Shaping a nanobody against the helices of FliJ

A lone phenylalanine was the only aromatic residue at this site, a helical surface otherwise rich in arginine and alanine. The target was the flagellar protein FliJ from Micrococcales, and the binder was a nanobody, numbered sequentially along its chain rather than by an antibody convention. All structures were modelled, and every verdict on binding was a prediction drawn from the modelled interface, not a measurement.

Target sequence: MNRQFSLAGLLRLRQIQQDQAASGLARARSRSSSVRARESSARRQLAATDGDIDSTASLRAVAAARSASHSMLADLQGLARLAETDEAAAREEFIAARTRSTGLEKLQARHHAEVSTADLRAEQSTLDEISSTSWHRDDQQVRP

Starting nanobody: EVQLVESGGGLVQAGGSLRLSCVASGIGSNLYRAAWYRQPPGNERDWVATINTYHPAYADSVKGRFTVSRDNAKNTLYLQMNSLEPEDTATYYCWDLDSQIWGQGTLVTVSS

Predicted structure:
Amino acid sequence: MNRQFSLAGLLRLRQIQQDQAASGLARARSRSSSVRARESSARRQLAATDGDIDSTASLRAVAAARSASHSMLADLQGLARLAETDEAAAREEFIAARTRSTGLEKLQARHHAEVSTADLRAEQSTLDEISSTSWHRDDQQVRP
Amino acid sequence: EVQLVESGGGLVQAGGSLRLSCVASGIGSNLYRAAWYRQPPGNERDWVATINTYHPAYADSVKGRFTVSRDNAKNTLYLQMNSLEPEDTATYYCWDLDSQIWGQGTLVTVSS
């Protein structure tokens, strides 16, 4: 029985890849949340200008400001869709990396159990041999 | 259902330390893969740190000052925050990557 798990190096590599994917997903989620918050803020700001009719600003200045706000909101909506797509891809990478690591972790657990079982058998066999050697030495001298 | 509960927040002076806890309960959460986020007042929720097997990851703004750790027996994730600055003032949230569930948050206020 080989005491070392033969895939230990691959398991470590897969766990490092899982670590990288987990951090990538967490970072992608932060970016996605940030863009959604900016979009929500821009939408609230645009809605607030609908009620600012008694301003001393010229009608032309108000129309230009509202047009710029609509353009900014459209840009943020595009960025939000991109960020959501990136987050979904990062999640798929994390799930795949976790699956590869989990498979090898199960093999390592099985190998550990096999080594432990072999150690218990070897210990029992040694104890049986010590007892049996004492018995067999006496028996051989007596001769069945 | 999975539930995450953060605790340990409070008021602390600049240069001080706090230790935040996130306790998971319910089927399907073990916090082996989890992260801390923070939301400063009036701002977006930003990633702070991720617990990992070999290489925990940290946002640049907290590297060297914050440390994540996990107690598997208590199903608890920790965030040790040292050398706190007023810019660290935020509500801190725990997020479980596997279940995609957020905690309710714990407020940290760092005064000058």
């Amino acid at each position: 029985m080989n005491r070392q798990f033969s895939l230990a190096g691959l398991l470590r590599l897969r766990q490092i890849q899982q670590d990288q994917a987990a951090s990538g997903l967490a970072r992608a989620r932060s970016r996605s949340s940030s863009v959604r918050a900016r979009e929500s803020s821009a939408r609230r700001q645009l809605a607030a200008t609908d009620g600012d009719i008694d301003s001393t600003a010229s009608l032309r200045a108000v129309a230009a400001a509202r047009s710029a706000s609509h353009s900014m909101l459209a840009d943020l909506q595009g960025l939000a869709r991109l960020a959501e797509t990136d987050e979904a891809a990062a999640r798929e990478e994390f799930i795949a990396a976790r699956t590869r690591s989990t498979g090898l972790e199960k093999l390592q657990a099985r190998h550990h159990a096999e080594v432990s079982t072999a150690d218990l058998r070897a210990e029992q066999s040694t104890l049986d041999e010590i007892s049996s050697t004492s018995w067999h030495r006496d028996d051989q001298q007596v001769r069945p | 259902e999975v539930q995450l509960v953060e605790s340990g927040g409070g008021l602390v002076q600049a240069g001080g330390s706090l230790r935040l806890s996130c306790v998971a309960s319910g089927i399907g959460s073990n916090l082996y893969r989890a992260a801390w986020y923070r939301q400063p007042p009036g701002n977006e929720r930003d990633w702070v740190a991720t617990i990992n097997t070999y290489h925990p990851a940290y946002a640049d703004s907290v590297k060297g000052r914050f440390t994540v750790s996990r107690d598997n027996a208590k199903n608890t994730l920790y965030l040790q925050m040292n050398s706190l600055e007023p810019e660290d003032t935020a509500t801190y949230y725990c997020w479980d990557l596997d279940s995609q569930i957020w905690g309710q948050g714990t407020l940290v206020t760092v005064s000058s």

Variant 1. The nanobody's threonine 53 to lysine was paired with glutamine 100 to glutamate. Thr53, in CDR2, had made a backbone hydrogen bond to the target's Asp19, and Gln100, in CDR3, had rested against its Arg91. The pair was expected to hurt binding badly relative to the start. No reliable pose emerged, so contacts could not explain the loss.

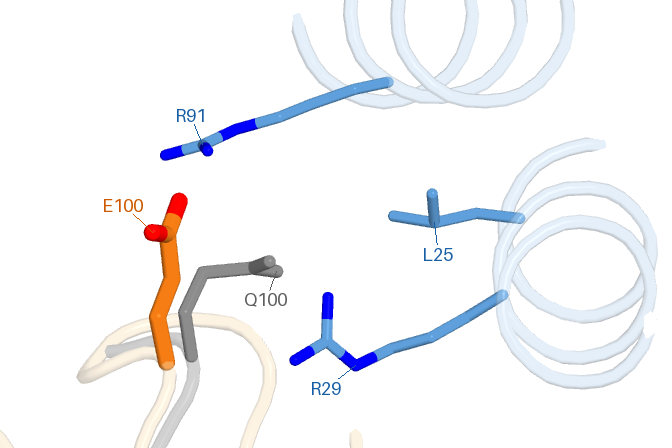
Glutamine 100 to glutamate is overlaid on the earlier pose near Leu25, Arg29 and Arg91, with the old side chain gray, the new one orange and target residues blue. These views use one predicted model apiece and draw its polar contacts as dashes; only those that persist from model to model count as bonds in the text.

Variant 2. The edits were tryptophan 95 to glutamate and glutamine 100 to tyrosine, both in CDR3. Trp95 had lain against the target's Leu25 and Arg29, and Gln100 against Arg91. This variant was expected to help and became the best design so far. Glu95 formed a salt bridge with Arg29, while Tyr100 reached Leu25, Arg29 and Arg91 and hydrogen-bonded to Glu87. Tyrosine plausibly suited this patch by offering a flat ring to the arginines and a hydroxyl to the acid, though either edit could have contributed.

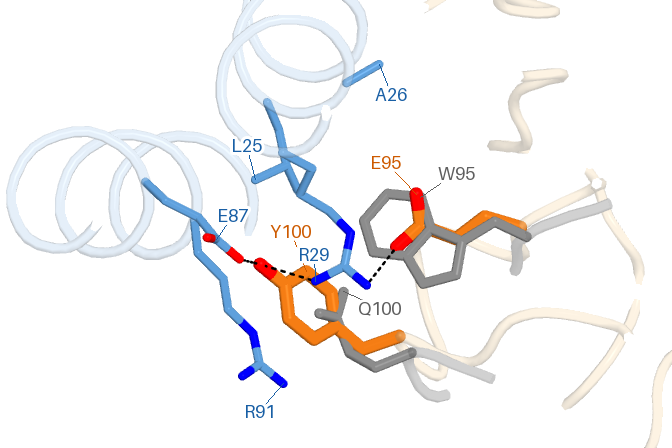
Glutamine 100 to tyrosine and tryptophan 95 to glutamate are shown with the target's Leu25, Arg29, Glu87 and Arg91.

Variant 3. Glutamate 95 to tryptophan came with aspartate 98 to proline, in CDR3. The old acids had formed salt bridges with the target's Arg29 and Arg98, respectively. Together the edits were expected to hurt, and they were dropped. The pose shifted: Trp95 settled on Ala22, Ser23 and Ala26, and Pro98 made a backbone hydrogen bond to Gln18. Giving up both bridges may have let the nanobody slide.

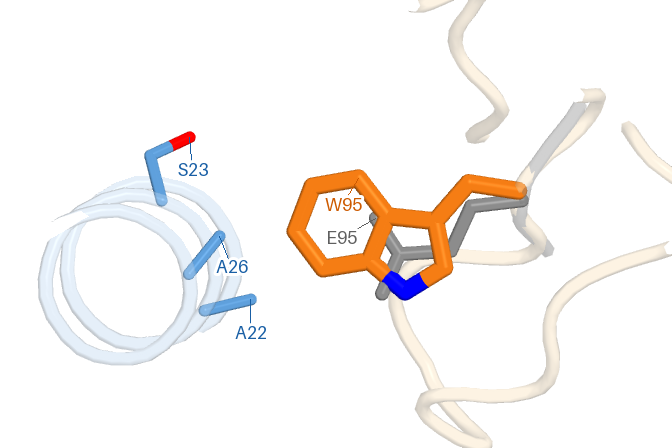
Glutamate 95 to tryptophan is shown by the target's Ala22, Ser23 and Ala26, with the old binder overlaid on the new pose.

Variant 4. Asparagine 52 to glycine, in CDR2, accompanied aspartate 98 to proline. Asn52 had touched the target's Asp19 and hydrogen-bonded to Ser23; Asp98 had paired with Arg98. The combination was expected to help, and both edits were carried forward. Pro98 lay against Phe94 and Arg98, Gly52 only grazed Asp19, and the nanobody's His55 regained the contacts with Ile16 and Asp19 that variant 2 had lost. Glycine perhaps let CDR2 settle closer, while proline offered Phe94 a nonpolar ring.

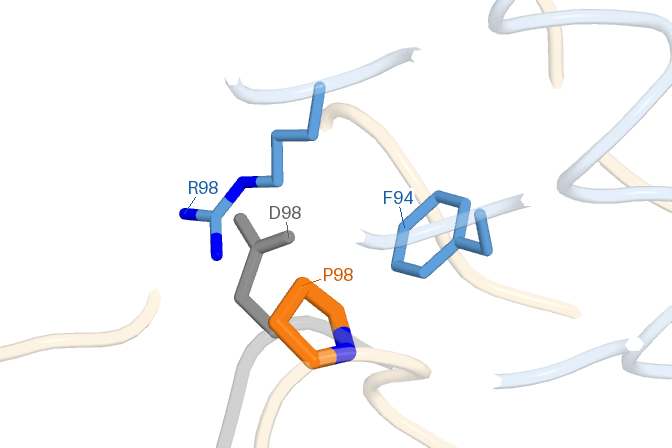
Aspartate 98 to proline is shown with the target's Phe94 and Arg98.

Variant 5. Arginine 33 to glutamate, in CDR1, was joined by leucine 97 to phenylalanine, in CDR3. Arg33 had touched the target's Phe94, hydrogen-bonded to Gln18 and formed a salt bridge with Asp19; Leu97 had contacted Ala22, Ala26 and Phe94. These edits were expected to hurt considerably. Glu33 kept only Phe94, whereas Phe97 retained the leucine's partners and added Leu25. An acid near Asp19 seemed the likelier problem, although crowding by the ring remained possible.

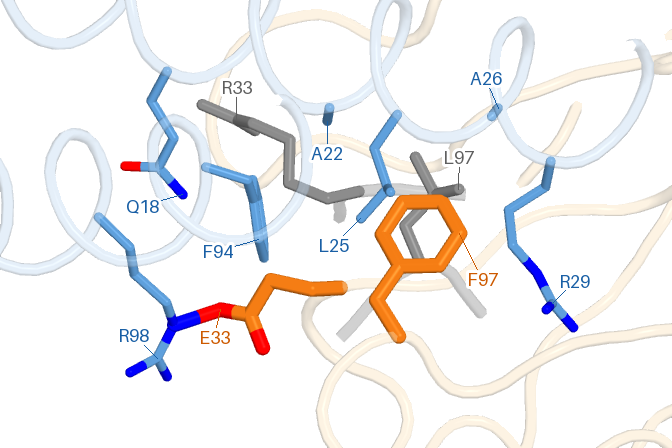
Leucine 97 to phenylalanine and arginine 33 to glutamate are shown with the target's Gln18, Ala22, Leu25, Ala26 and Phe94.

Variant 6. Arginine 33 to methionine was combined with glutamate 95 to tryptophan. Arg33 had engaged the target's Gln18, Asp19 and Phe94, and Glu95 had bridged to Arg29. The exchange was expected to help, giving a new best design so far. Met33 nestled against Gln18, Phe94 and Arg98, and Trp95 again covered Leu25 and Arg29. Nonpolar packing apparently outweighed the lost salt bridges. Since the same tryptophan had appeared in variant 3, its value probably depended on the accompanying residues.

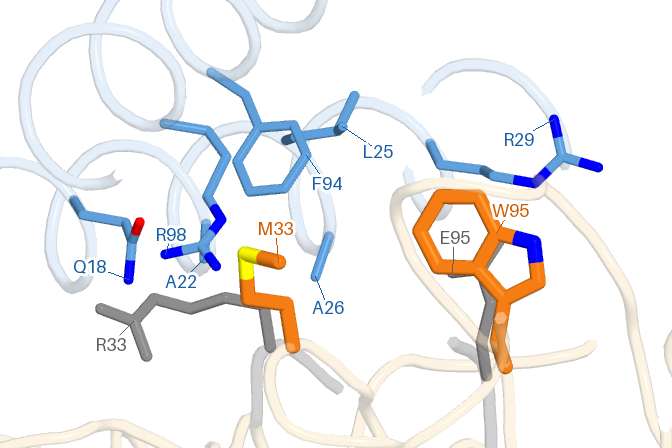
Arginine 33 to methionine and glutamate 95 to tryptophan are shown with the target's Gln18, Leu25, Arg29, Phe94 and Arg98.

Variant 7. The edits were glycine 52 to aspartate and tyrosine 100 to methionine. Gly52 had skimmed the target's Asp19, while Tyr100 had lain against Arg29 and Arg91 and hydrogen-bonded to Glu87. They were expected to hurt severely, and the model found no dependable pose. Aspartate may have been repelled by Asp19, and methionine lacked both ring and hydroxyl.

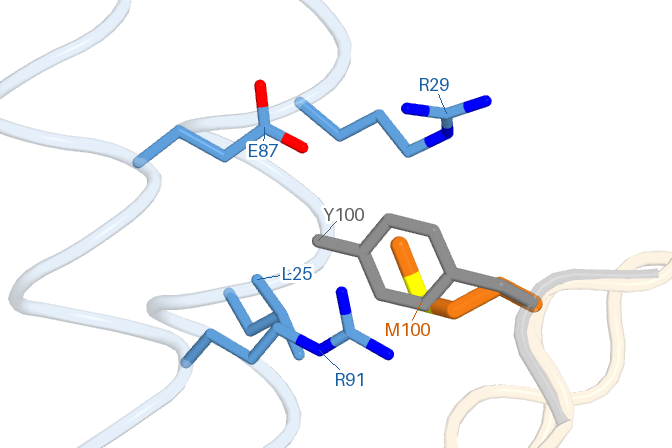
Tyrosine 100 to methionine is overlaid on the earlier pose near the target's Leu25, Arg29, Glu87 and Arg91.

Variant 8. Threonine 53 to tyrosine went with proline 98 to phenylalanine. Thr53 had touched the target's Gln15 and bonded through the backbone to Asp19; Pro98 had rested on Phe94. The pair was expected to make little difference and was not kept. Tyr53 preserved the threonine's contacts and added a hydrogen bond to Glu105, while Phe98 traded Phe94 for the target's Ile95 and Arg98. Gains and losses may have cancelled.

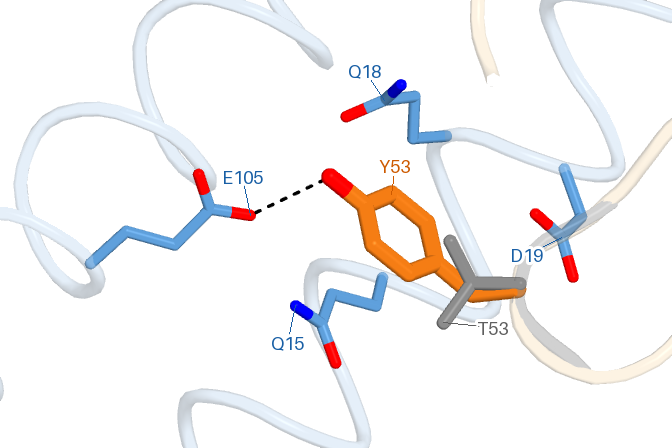
Threonine 53 to tyrosine is shown with the target's Gln15, Gln18, Asp19 and Glu105.

Variant 9. Tyrosine 54 to asparagine, in CDR2, was tried with tyrosine 100 to methionine. Tyr54 had covered the target's Arg12, Gln15 and Ile16, hydrogen-bonding to Gln15 and, through the backbone, to Asp19. Tyr100 had engaged Arg29, Glu87 and Arg91. This variant was expected to hurt greatly. It yielded no trustworthy pose, perhaps because two widely separated aromatic anchors disappeared together.

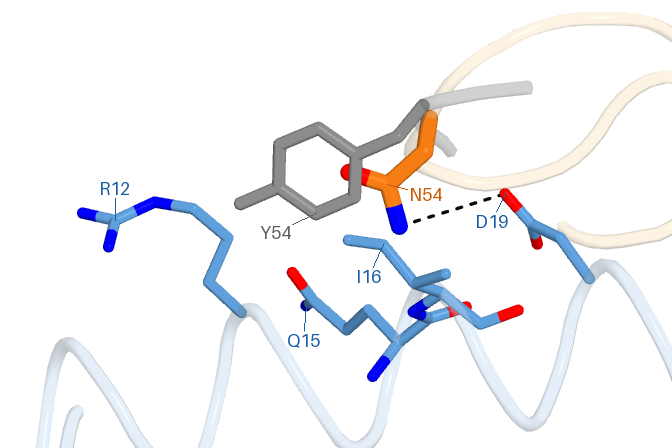
Tyrosine 54 to asparagine is shown with the target's Arg12, Gln15, Ile16 and Asp19.

Variant 10. Threonine 53 to tyrosine was paired with tyrosine 54 to phenylalanine. Both old residues had contacted the target's Gln15 and Asp19, and Tyr54 also Arg12 and Ile16. The edits were expected to hurt. Tyr53 reached Gln18 and Glu105, but Phe54, while still packing as before, lost the hydrogen bond to Gln15, and the nanobody's His55 left Ile16. Because Tyr53 had been tolerated in variant 8, albeit with another partner, suspicion fell on the missing hydroxyl at 54.

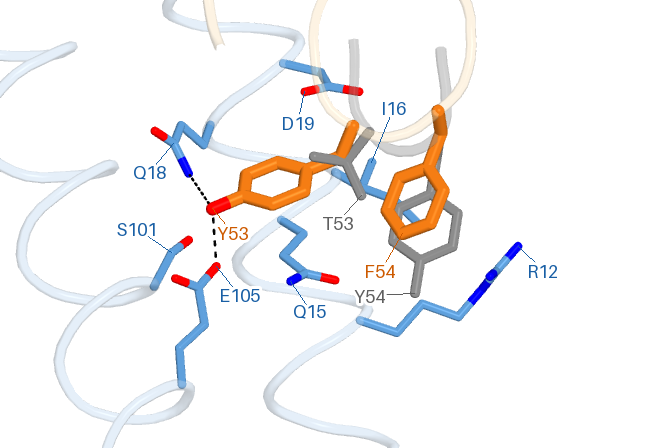
Tyrosine 54 to phenylalanine and threonine 53 to tyrosine are shown with the target's Arg12, Gln15, Ile16, Asp19 and Glu105.

Variant 11. Glycine 52 to aspartate came with tyrosine 54 to phenylalanine. Gly52 had brushed the target's Asp19, and Tyr54 had spanned Arg12, Gln15, Ile16 and Asp19. The pairing was expected to hurt heavily, and no convincing pose was found. Phe54 had still docked in variant 10, which pointed toward Asp52 as poorly suited to a spot beside the target's Asp19.

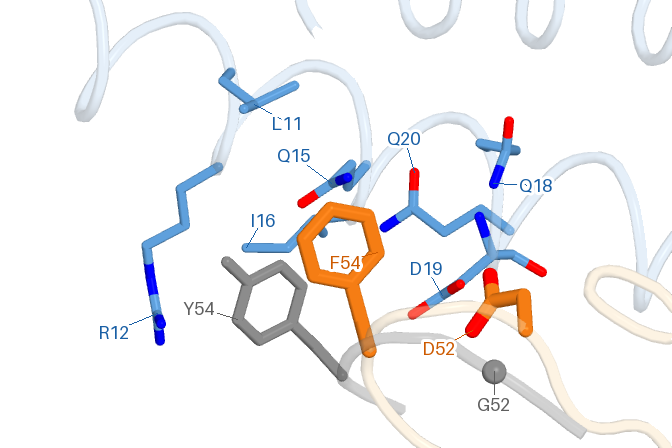
Tyrosine 54 to phenylalanine and glycine 52 to aspartate are overlaid on the earlier pose near the target's Arg12, Gln15, Ile16 and Asp19.

Variant 12. Alanine 35 to proline, in CDR1, accompanied threonine 53 to aspartate. Ala35 had only just reached the target's Ala26, and Thr53 had contacted Gln15 and Asp19. Taken together, these were expected to hurt. Pro35 pressed against Ala26, and Asp53 kept the backbone bond but lost Gln15 and sat near the target's Asp19 and Glu105. Repulsion between like charges was a likely cost, though proline could also have strained the fold.

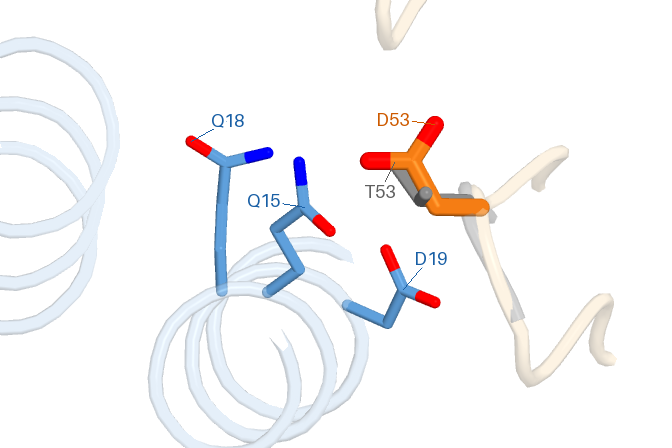
Threonine 53 to aspartate is shown with the target's Gln15, Gln18 and Asp19.

Variant 13. The edits were tryptophan 95 to phenylalanine and tyrosine 100 to isoleucine. Both old rings had touched the target's Arg29, with Trp95 also on Leu25 and Tyr100 on Arg91 and Glu87. The variant was expected to hurt sharply and could not be placed reliably. The smaller side chains may have covered this patch poorly, and neither could hydrogen-bond to Glu87.

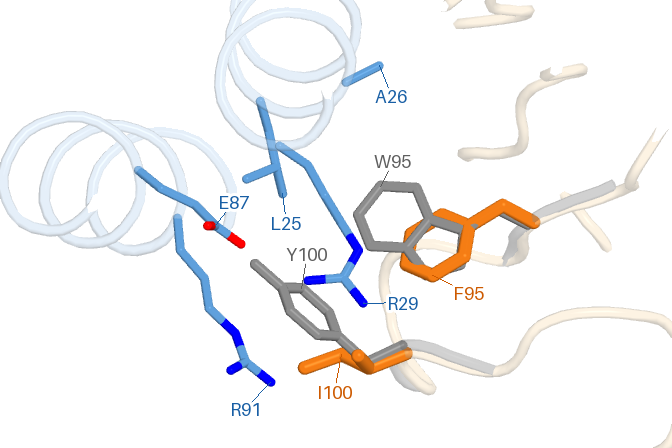
Tyrosine 100 to isoleucine and tryptophan 95 to phenylalanine are overlaid on the earlier pose near the target's Leu25, Arg29, Glu87 and Arg91.

Variant 14. Threonine 50 to alanine was combined with glycine 52 to threonine, both in CDR2. Thr50 had sat against the target's Ala22 and Ser23, and Gly52 had scarcely met Asp19. They were expected to hurt a great deal. With no credible pose, the reason stayed uncertain: alanine may have left a gap, or a branched side chain at 52 may have crowded the helix.

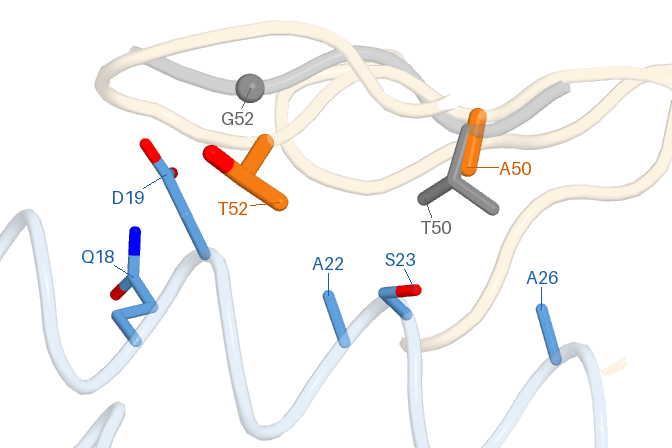
Threonine 50 to alanine and glycine 52 to threonine are overlaid on the earlier pose near the target's Asp19, Ala22 and Ser23.

Variant 15. Alanine 35 to leucine went with tyrosine 100 to serine. Ala35 had lain at the edge of contact with the target's Ala26, and Tyr100 had engaged Arg29, Glu87 and Arg91. This pair was expected to hurt badly, and its pose remained unresolved. Serine was probably too short to reach Glu87, and leucine may have been too bulky opposite Ala26.

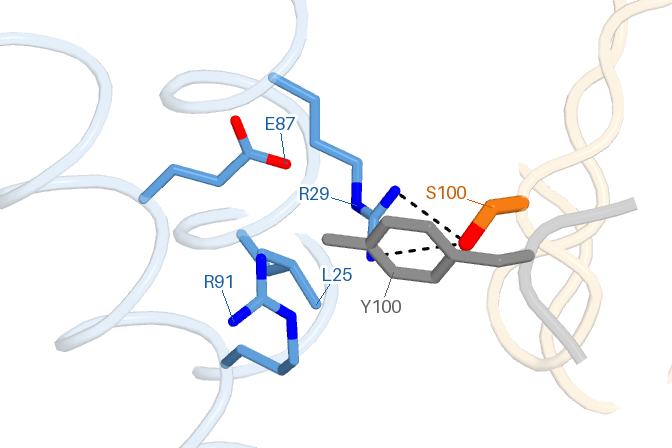
Tyrosine 100 to serine is shown with the target's Leu25, Arg29, Glu87 and Arg91.

Variant 16. Tryptophan 95 to tyrosine was paired with tyrosine 100 to phenylalanine. Trp95 had covered the target's Leu25 and Arg29; Tyr100 had touched Arg29 and Arg91 and bonded to Glu87. Although conservative, the edits were expected to hurt greatly. Tyr95 kept only Arg29, while Phe100 lay on Leu25 and Arg91 without the bond to Glu87. Aromatic character alone seemed insufficient for this pair of positions.

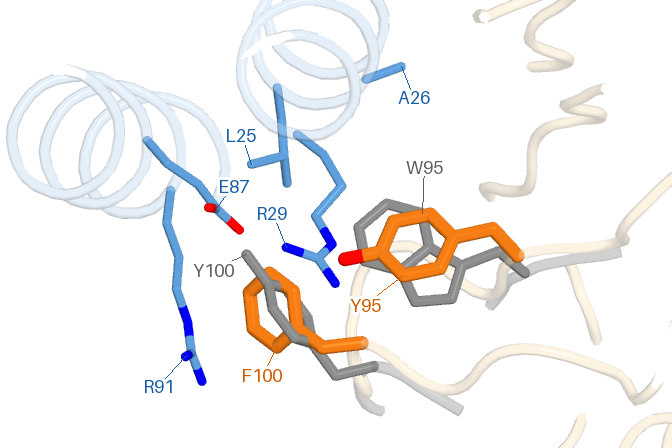
Tyrosine 100 to phenylalanine and tryptophan 95 to tyrosine are shown with the target's Leu25, Arg29, Glu87 and Arg91.

Variant 6 was the best design overall, with a confidently modelled interface, and was predicted to bind far better than the start. It carried arginine 33 to methionine, asparagine 52 to glycine, aspartate 98 to proline and glutamine 100 to tyrosine, with Trp95 restored.

Final nanobody: EVQLVESGGGLVQAGGSLRLSCVASGIGSNLYMAAWYRQPPGNERDWVATIGTYHPAYADSVKGRFTVSRDNAKNTLYLQMNSLEPEDTATYYCWDLPSYIWGQGTLVTVSS

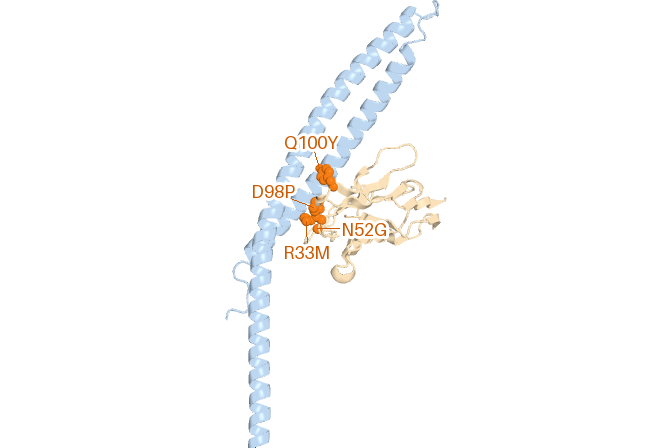
The final complex is shown with the target pale blue, the binder pale orange and the side chains that differ from the start as orange spheres.

For this target, the predictions favored two tyrosine anchors on the nanobody: Tyr54 against the target's Arg12, Gln15 and Ile16, and Tyr100 against its Arg29, Arg91 and Glu87, each adding a hydrogen bond to its packing. Between them, they favored nonpolar Met33, Leu97 and Pro98 around the target's Phe94, and Trp95 over its Leu25 and Arg29. Glycine at 52 left room for CDR2, whose residues 53 to 55 made backbone hydrogen bonds to the target's Asp19. The nanobody's Thr50 and framework residues Tyr37, Glu44, Trp47 and Trp102 completed the interface, though the framework was never varied.

The predictions disfavored acids at nanobody positions 33, 52 and 53, near the target's Asp19, as well as the tested replacements of either tyrosine anchor. Because every edit came with a partner, these preferences remained inferences, but together they favored close packing and well-placed hydroxyls over collecting salt bridges.